Antibody mutants against HypC

The antibody Fv described here covers a patch of strands and loops on HypC, a hydrogenase maturation factor from Pseudomonadota. The patch mixes nonpolar side chains with charged ones and exposed backbone.

Target sequence: MCLAIPARVVSVDSDEMAIVALEGIRKPVSTALLEEVAVGDYVLVHVGYALHKLSEEEAERTLQLMAEAGVLAEELEEMAGEPVVGTDA

Starting Fv: VH: QVQLVQSGAEVKKPGASVKVSCKGSGYTFTNHILHWVRQAPGQRLEWIGEIYPKNGEAYYNQKFKGRVTLTVDISASTAYMELSSLRSEDTAVYYCARLVVLDKKDLAFDVWGQGTLVTVSS VL: DVVMTQSPLSLPVTPGEPASISCRSSQSVLQNNGFTSTNWYLQKPGQSPQLLIYGVSNRFSGVPDRFSGSGSGTDFTLKISRVEAEDVGVYYCMQVTSTSFTFGQGTKVEIK

A model of the two together, with the target as the first chain:
Amino acid sequence: MCLAIPARVVSVDSDEMAIVALEGIRKPVSTALLEEVAVGDYVLVHVGYALHKLSEEEAERTLQLMAEAGVLAEELEEMAGEPVVGTDA
Amino acid sequence: QVQLVQSGAEVKKPGASVKVSCKGSGYTFTNHILHWVRQAPGQRLEWIGEIYPKNGEAYYNQKFKGRVTLTVDISASTAYMELSSLRSEDTAVYYCARLVVLDKKDLAFDVWGQGTLVTVSS
Amino acid sequence: DVVMTQSPLSLPVTPGEPASISCRSSQSVLQNNGFTSTNWYLQKPGQSPQLLIYGVSNRFSGVPDRFSGSGSGTDFTLKISRVEAEDVGVYYCMQVTSTSFTFGQGTKVEIK
Repeated sequence: MCLAIPARVVSVDSDEMAIVALEGIRKPVSTALLEEVAVGDYVLVHVGYALHKLSEEEAERTLQLMAEAGVLAEELEEMAGEPVVGTDA
Repeated sequence: QVQLVQSGAEVKKPGASVKVSCKGSGYTFTNHILHWVRQAPGQRLEWIGEIYPKNGEAYYNQKFKGRVTLTVDISASTAYMELSSLRSEDTAVYYCARLVVLDKKDLAFDVWGQGTLVTVSS
Repeated sequence: DVVMTQSPLSLPVTPGEPASISCRSSQSVLQNNGFTSTNWYLQKPGQSPQLLIYGVSNRFSGVPDRFSGSGSGTDFTLKISRVEAEDVGVYYCMQVTSTSFTFGQGTKVEIK
């Protein structure tokens, strides 16, 4: 099961699309649920969407908890394999 | 109009370093990942690495690990690639390219610099 | 690691005739990722590469409709319905995933 995962915005291309990155994995995501997204923001990503912004501290704490719970590696692998928005998955 | 303009050709001796610049214009420089790709004579295009201009974070092809450094100067809208310990096989045209998302999902290089020939010879 | 293999590597053509270039990925990494993201670039003589096709089959802005892309799984094709003199150059496929960018060897298209 795919959990929502924090990731950092590293590119914004249009009003509703961005590229997020975590641990060398980059992925396009829809920002249609958010009003403004800027490079450097942290967002919670689920099923190809940025759901809401996080502070850097919140994102780092969440990633640390996932690592301590032993689920981060699996979620990163799932993130790398997830279909992008607009594909039939 | 989006453009990437690179520095001019370089001739270097083995063991030297080269630093190639790539200036972006016509877009918000920090909004897009920049990539570096090279093409040796008669060879395929080869990915060197990428840089996130907003924070300077870079990722490299393992083949170049330890010899390549990517940097940016945000105020000049310019990225740099420095390759050290040059060898004759590093003779190539070096390109910068901008990564974009198209149609909500597809990653592509939509704009390329004009290329910088680096020649390494004794 | 994914390897992209193009054929033919050299393609002499007569203007007005069709051309077809194939590109094959070495394994099913694309199937494991649940999507295919294959691009085609043209490098005209003395120029940098330019984007032609993205996402297997979508023409980039300004690309003439004589260019078309298709494919699925590990096999991808670029077609030019009627080659024009300005179409000469080297054509590259590129595979992109969440973690990698891999180019084919290139196919040199030239007027015979």

All structures and outcomes here are model predictions, and none has been checked by experiment. Binder residues are marked VH or VL, and numbering runs sequentially along each chain, not by an antibody scheme. Each mutant is made from and compared with the incumbent, the best design so far.

Q: How does VH V101→K rate: helpful, harmful or neutral?

A: It is predicted to hurt badly. This CDR-H3 valine nestles against target D13, M17, I19 and P28, and its backbone hydrogen-bonds to D13. With lysine, no reliable pose emerges, probably because a long, charged side chain suits this mostly nonpolar spot poorly. The starting Fv remains the incumbent.

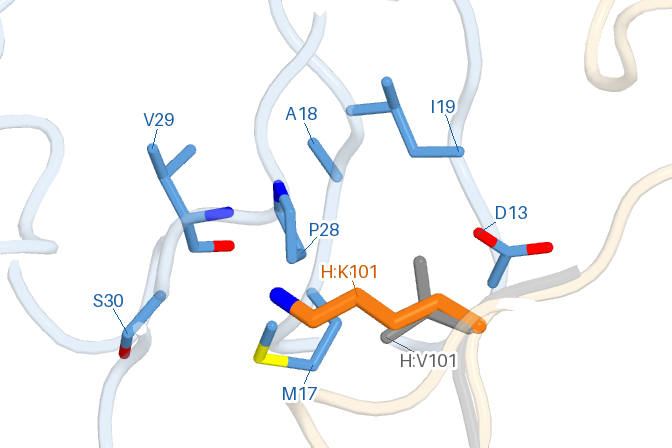
VH V101→K laid onto the earlier pose near target D13, M17, I19 and P28, with the old side chain gray, the new one orange and target residues blue. Only one of the repeated predictions is pictured each time, with dashes for its possible hydrogen bonds; the text goes by what most predictions agree on, which may be fewer bonds.

Q: Is VL S98→K likely to hurt the interaction?

A: Yes, it is predicted to. The CDR-L3 serine hydrogen-bonds to the backbones of target R26 and A80. Lysine still touches A80 and gains a salt bridge to target E82, but both hydrogen bonds go. The pose shifts, and VL T97 and T99 lose contacts too. The new charge pair apparently cannot replace the backbone pairing, and serine stays.

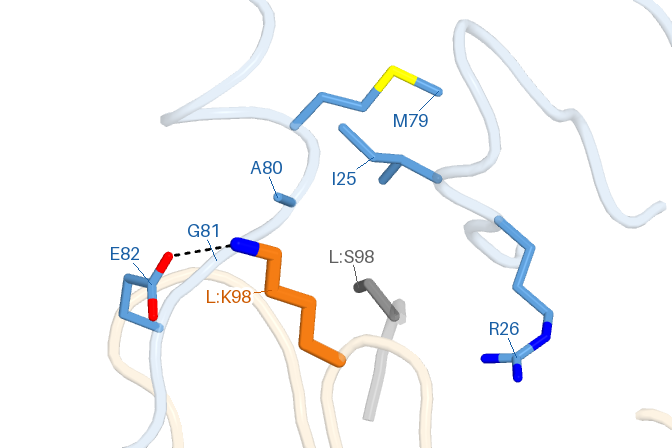
VL S98→K near target R26, A80 and E82.

Q: Does binding rise after VH E50→Y + Y52→K + K104→L?

A: No, predicted binding falls sharply. In the incumbent, VH E50 forms a salt bridge with target R26, VH Y52 rests on target V10 and A21, and VH K104 touches target M17. The mutant cannot be placed with confidence and is dropped. Losing both a charge pair and aromatic packing is a plausible cause, though no mutation is isolated.

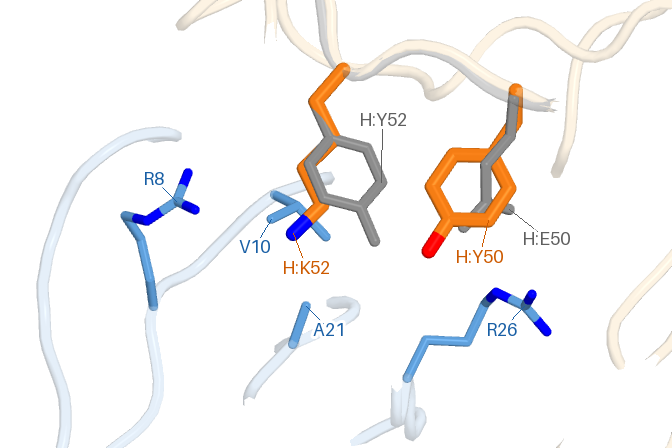
VH Y52→K + E50→Y laid onto the earlier pose near target R8, V10, A21 and R26.

Q: Say we engineer VH Y52→W + L99→W into the binder. Gain, loss or no real change?

A: A large predicted loss. VH Y52 covers target V10 and A21, while VH L99 in CDR-H3 meets target I19. Two tryptophans keep these sites hydrophobic but yield no dependable pose, suggesting that one or both are too bulky. Neither is kept.

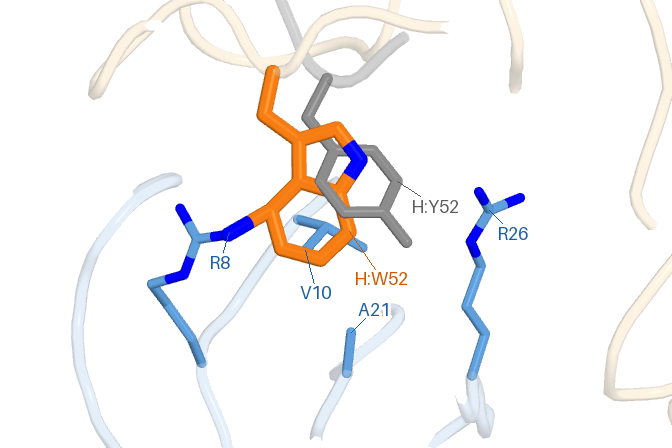
VH Y52→W near target R8, V10, A21 and R26.

Q: What is the binding outcome of VH T30→Y + L107→M?

A: Predicted binding improves. VH position 30, in CDR-H1, only grazes target V10 and V39 with either residue. In CDR-H3, methionine keeps leucine's contacts with target I19 and P28 but not R26, which gains another hydrogen bond from the VL S98 backbone. The flexible methionine may let its neighbours settle better, but the contacts do not apportion the credit. This mutant becomes the incumbent.

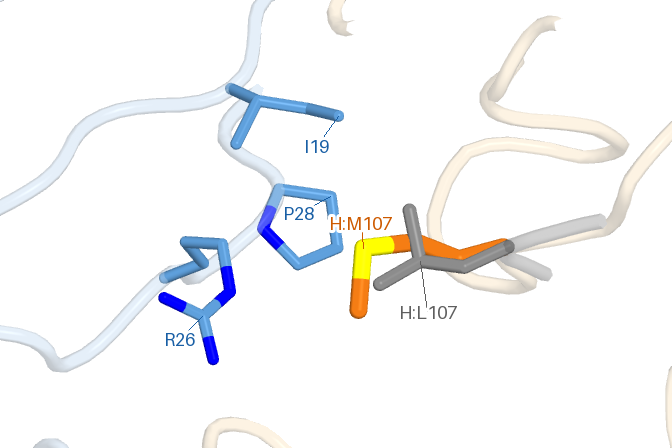
VH L107→M near target I19, R26 and P28.

Q: Does VH V100→H + VL S98→W help, hurt or make no difference?

A: It hurts, according to the prediction. VH position 100 stays at the fringe of target D13. Tryptophan keeps the bonds to target R26, reaches K27, P28 and V84, and trades a hydrogen bond to A80 for one to E82. However, VH H32 loses its contact with target D13, VH V101 its hydrogen bond there, and VH M107 its contact with target I19. Those losses may outweigh the gains, and the incumbent stands.

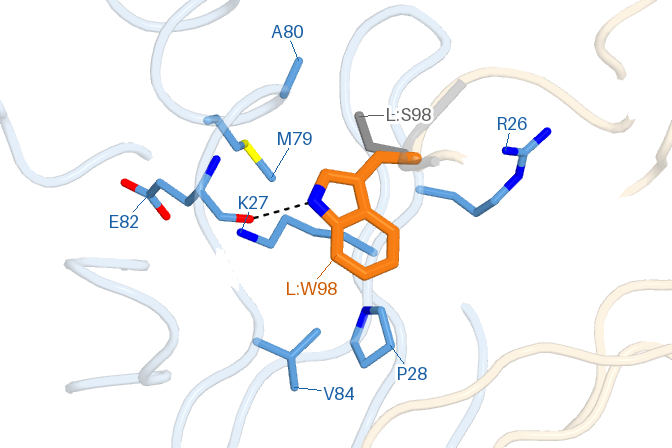
VL S98→W near target R26, K27, P28, A80, E82 and V84.

Q: Would VH I33→T + E50→Y be likely to harm the interaction?

A: Yes, the predicted harm is severe. VH I33 in CDR-H1 spans target V10 and I19, and VH E50 pairs with target R26. Threonine is smaller and more polar than isoleucine, and tyrosine lacks glutamate's charge. Either could explain why the mutant has no trustworthy pose, and it is set aside.

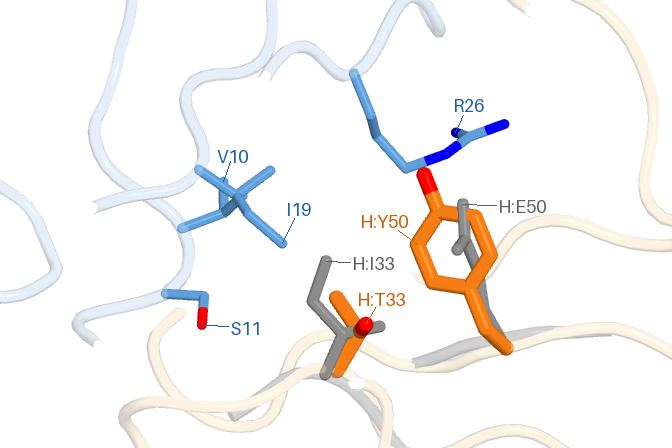
VH I33→T + E50→Y laid onto the earlier pose near target V10, I19 and R26.

Q: Does binding go up with VH L99→Q + VL N33→P?

A: No, computed binding drops steeply. VH L99 lies against target I19, while VL N33 in CDR-L1 only brushes target E78 and G81. Glutamine brings polarity to a greasy contact and proline may distort its loop, but without a reliable pose both ideas remain conjecture. The incumbent holds.

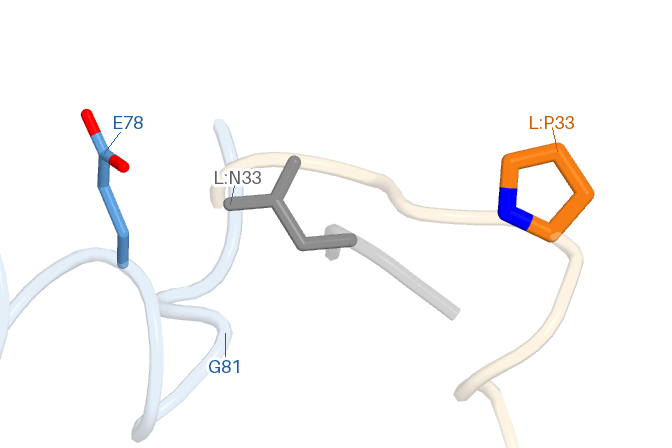
VL N33→P laid onto the earlier pose near target E78 and G81.

Q: Suppose the binder carries VH Y52→F + VL F35→L + VL S100→W. Gain, loss or no real change?

A: A predicted loss. Phenylalanine at VH 52 preserves the packing on target V10 and A21, and VL position 100 hardly meets target R26 either way. The visible difference is at VL 35, where phenylalanine leans on target K27 and P28 but leucine makes no lasting contact. That may contribute, though the other mutations cannot be cleared. None carries forward.

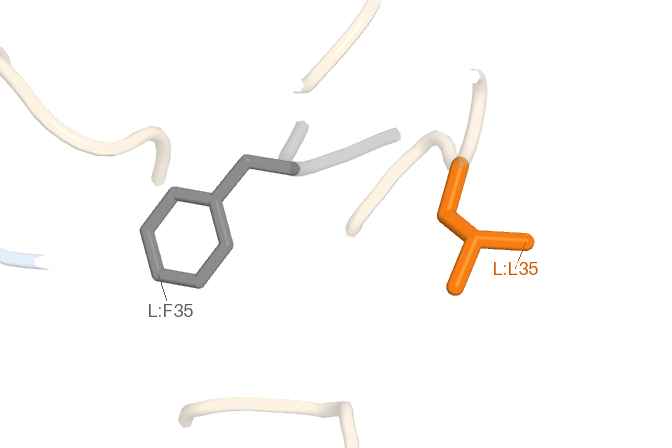
VL F35→L, with the old binder laid onto the new pose and no target residue close enough to draw.

Q: How would you characterise binding after VH K54→Y?

A: Improved, in the prediction. The CDR-H2 lysine touches only target V39. Tyrosine covers target V10, V39 and G40 and hydrogen-bonds to R8. A broad, neutral ring probably suits this nonpolar patch beside an arginine better than another positive charge does. VH Y30 also settles onto target V39, and this mutant is the new incumbent.

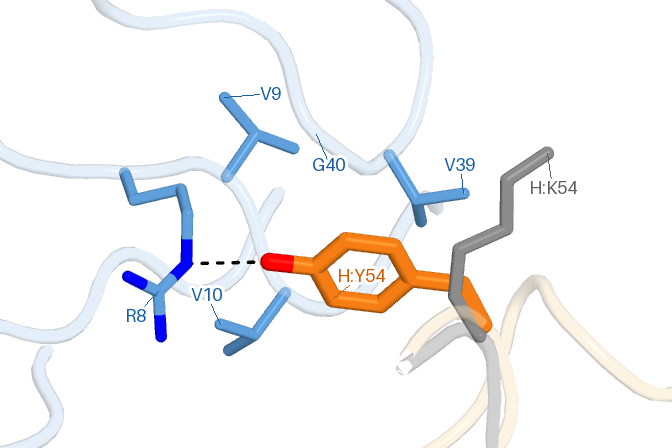
VH K54→Y near target R8, V10, V39 and G40.

Q: How does VH Y54→V rate: helpful, harmful or neutral?

A: It is predicted to hurt. Valine still touches target V10 and V39 but loses G40 and the hydrogen bond to R8, and VH E57 loses its salt bridge to that arginine. New hydrogen bonds elsewhere do not appear to compensate. The position seems to need reach as well as hydrophobicity, so tyrosine stays.

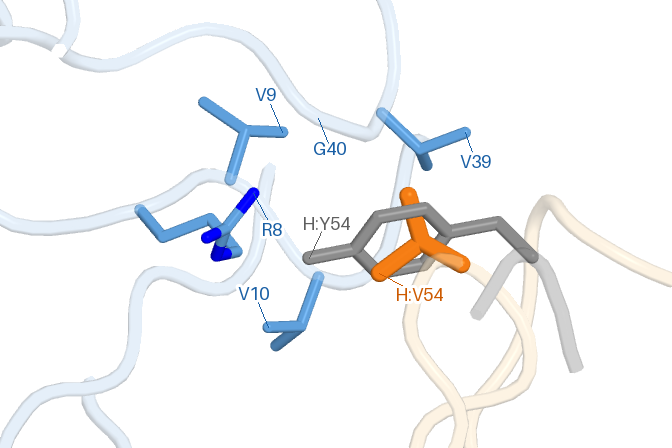
VH Y54→V near target R8, V10, V39 and G40.

Q: Could you tell me whether VL F35→Y is likely to hurt?

A: No, the predicted interaction stays about the same. The ring keeps its contact with target P28 but leaves K27, while VL Q31 and N32 each give up a contact, to target G81 and E82 respectively. These seem to matter little. The incumbent is unchanged.

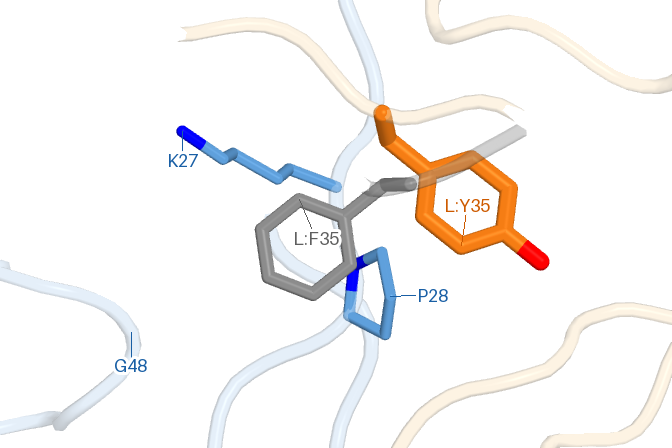
VL F35→Y near target K27, P28 and G48.

Q: Does binding rise after VL Q31→D + N32→S?

A: No, modelled binding stays roughly flat. The original CDR-L1 pair touches target G81 and hydrogen-bonds to the backbones of A80 and E82. Neither replacement holds a steady contact, and VL F35 comes away from target K27 and P28 too. The contacts do not explain so small an effect, unless this loop contributes little. The incumbent remains.

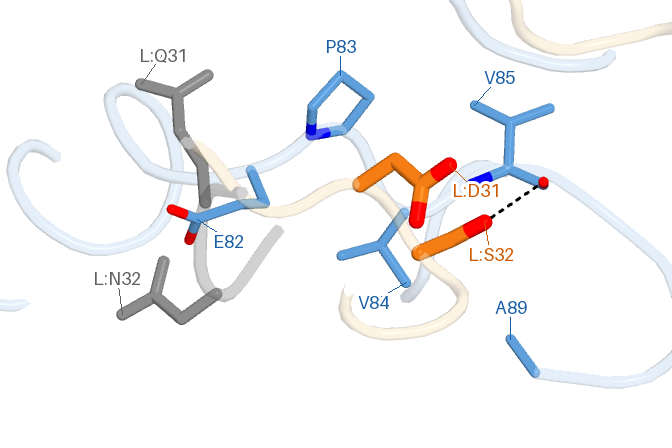
VL Q31→D + N32→S near target E82, P83 and V84, with the old binder laid onto the new pose.

Q: Say we introduce VH Y30→T + VH V101→I + VL F101→V. Gain, loss or no real change?

A: A predicted gain. Isoleucine at VH 101 keeps the backbone bond to target D13 and the contacts with M17, I19 and P28, and adds packing on D13 and A18. The restored VH T30 draws back from target V39. VL V101 largely vacates target R26, which gains contacts from VH E50 and VL T97, while VH M107 leaves target I19 and R26. Fuller packing by isoleucine is a plausible contributor, but it is not tested alone. All three mutations enter the incumbent.

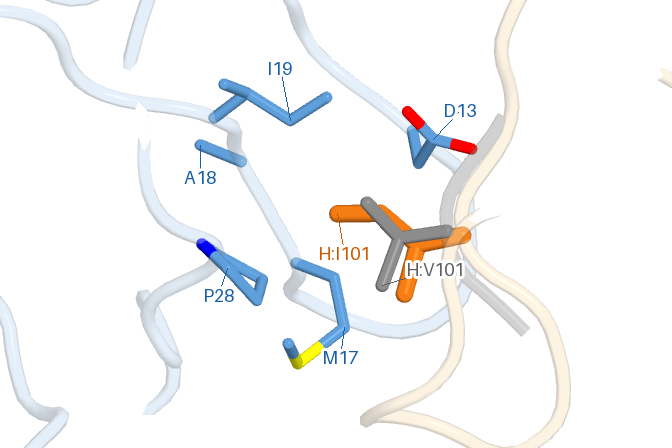
VH V101→I near target D13, M17, A18, I19 and P28.

Q: What is the binding outcome of VH I33→V?

A: Predicted binding is impaired. Isoleucine bridges target V10 and I19, whereas valine, one carbon shorter, only skims V10 and S11. That probably leaves a gap in the nonpolar packing, which a new bond from VL S100 to target R26 does not offset. Isoleucine is retained.

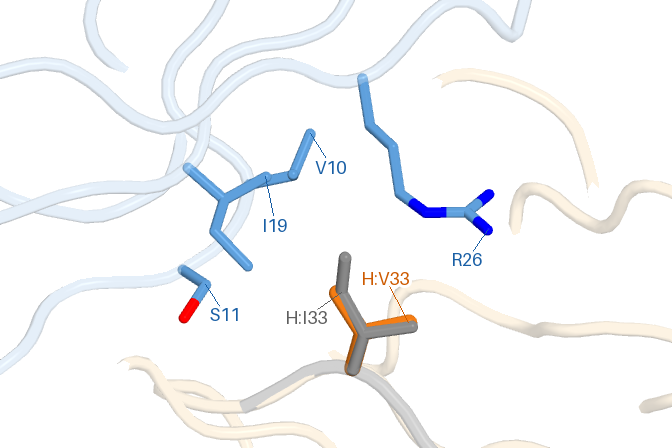
VH I33→V near target V10, S11, I19 and R26.

Q: Is VL N32→R + S98→Y helpful, harmful or neutral?

A: About neutral, as modelled. Arginine turns a marginal position into a salt bridge with target E78. Tyrosine preserves the backbone pairing with target R26 and lies against K27 and A80, but gives up serine's hydrogen bond to A80, and VL F35 loses target K27. The gains and losses may cancel, and the incumbent stays.

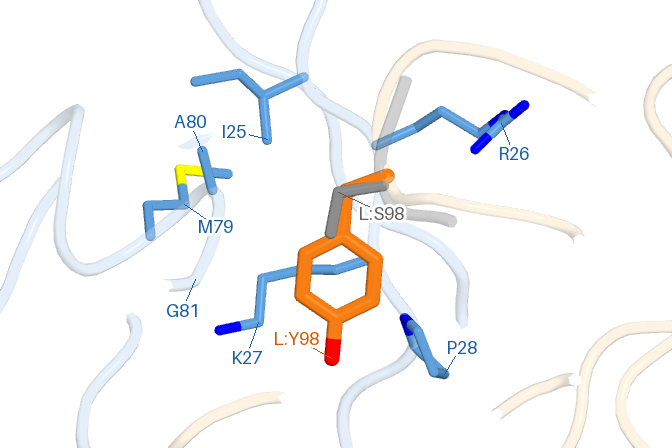
VL S98→Y near target R26, K27, P28 and A80.

Q: Is VH Y54→W likely to weaken the interaction?

A: No, it is expected to stay much the same. Tryptophan loses tyrosine's hydrogen bond to target R8 and its contact with V10, yet still lies across R8, V39 and G40. This suggests that a large aromatic face matters more here than the hydroxyl. Tyrosine keeps its place.

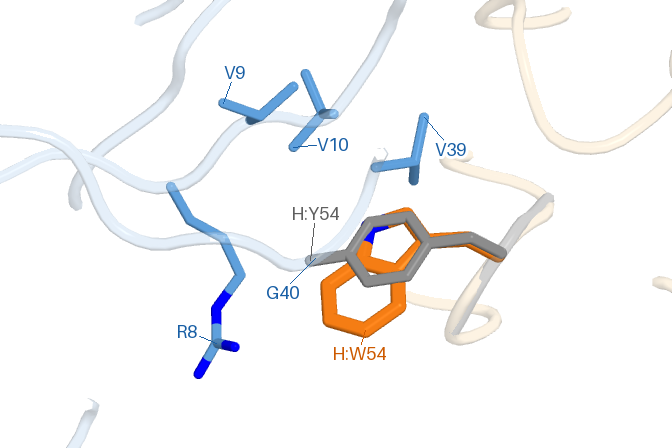
VH Y54→W near target R8, V10, V39 and G40.

Q: Does binding increase with VH I33→Y + VH Y59→V + VL S100→A?

A: No, it is predicted to fall a long way. VH I33 fits against target V10 and I19, VH Y59 rests on target G24, and VL S100 scarcely reaches target R26. The mutant has no credible pose and is not kept. Crowding at VH 33 or lost packing at VH 59 could be responsible, but the effects cannot be separated.

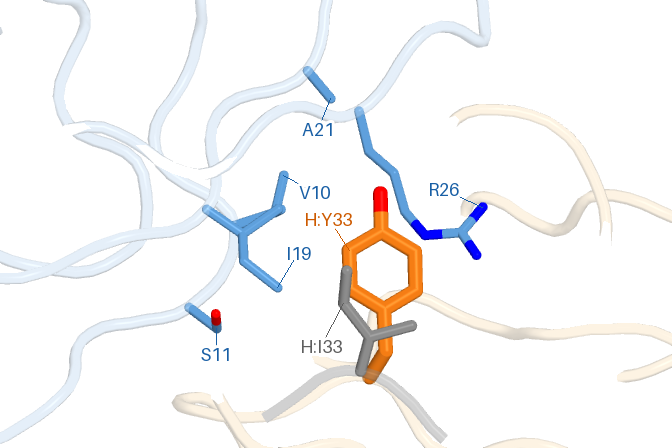
VH I33→Y near target V10, I19, A21 and R26.

The best design overall carries VH K54→Y + VH V101→I + VH L107→M + VL F101→V, with VH position 30 back at threonine. Its interface is modelled with confidence, and it is predicted to bind far better than the starting Fv.

Final Fv: VH: QVQLVQSGAEVKKPGASVKVSCKGSGYTFTNHILHWVRQAPGQRLEWIGEIYPYNGEAYYNQKFKGRVTLTVDISASTAYMELSSLRSEDTAVYYCARLVILDKKDMAFDVWGQGTLVTVSS VL: DVVMTQSPLSLPVTPGEPASISCRSSQSVLQNNGFTSTNWYLQKPGQSPQLLIYGVSNRFSGVPDRFSGSGSGTDFTLKISRVEAEDVGVYYCMQVTSTSVTFGQGTKVEIK

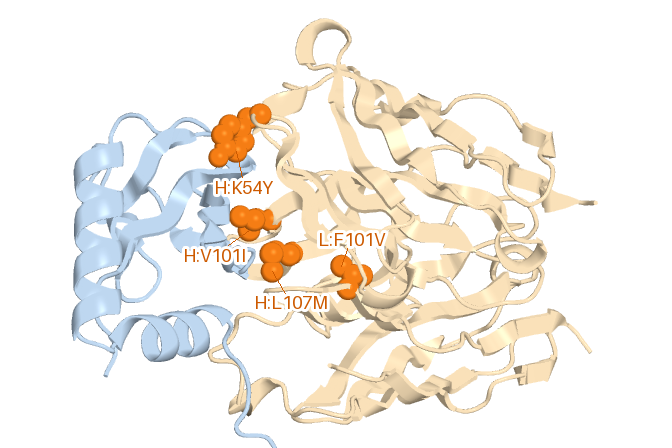
The whole final complex, with the target pale blue, the binder pale orange and side chains that differ from the start as orange spheres.

Against HypC, the predictions favor closely fitted nonpolar side chains over target V10, M17, I19 and P28. That means isoleucine at VH 33, where even valine falls short, and a branched aliphatic residue at VH 101, supported by VH L99 and M107. They also favor a large aromatic, tyrosine or tryptophan, at VH 54 beside target R8, V39 and G40. The best designs keep the VH Y52 ring on target V10 and A21, and hold target R26 through a salt bridge from VH E50 and backbone pairing with VL S98. The evidence for VH 50, 52, 99 and 107 comes only from combined mutations.

The predictions argue against lysine at VH 101 or VL 98, valine at VH 33 or 54, and combinations that remove the VH 50 charge or put bulky or polar groups at VH 33 or 99. VL 31 and 32 look more forgiving, but mutants that add salt bridges to target E78 or E82 bring no predicted gain, so the nonpolar fit and the hold on target R26 come first.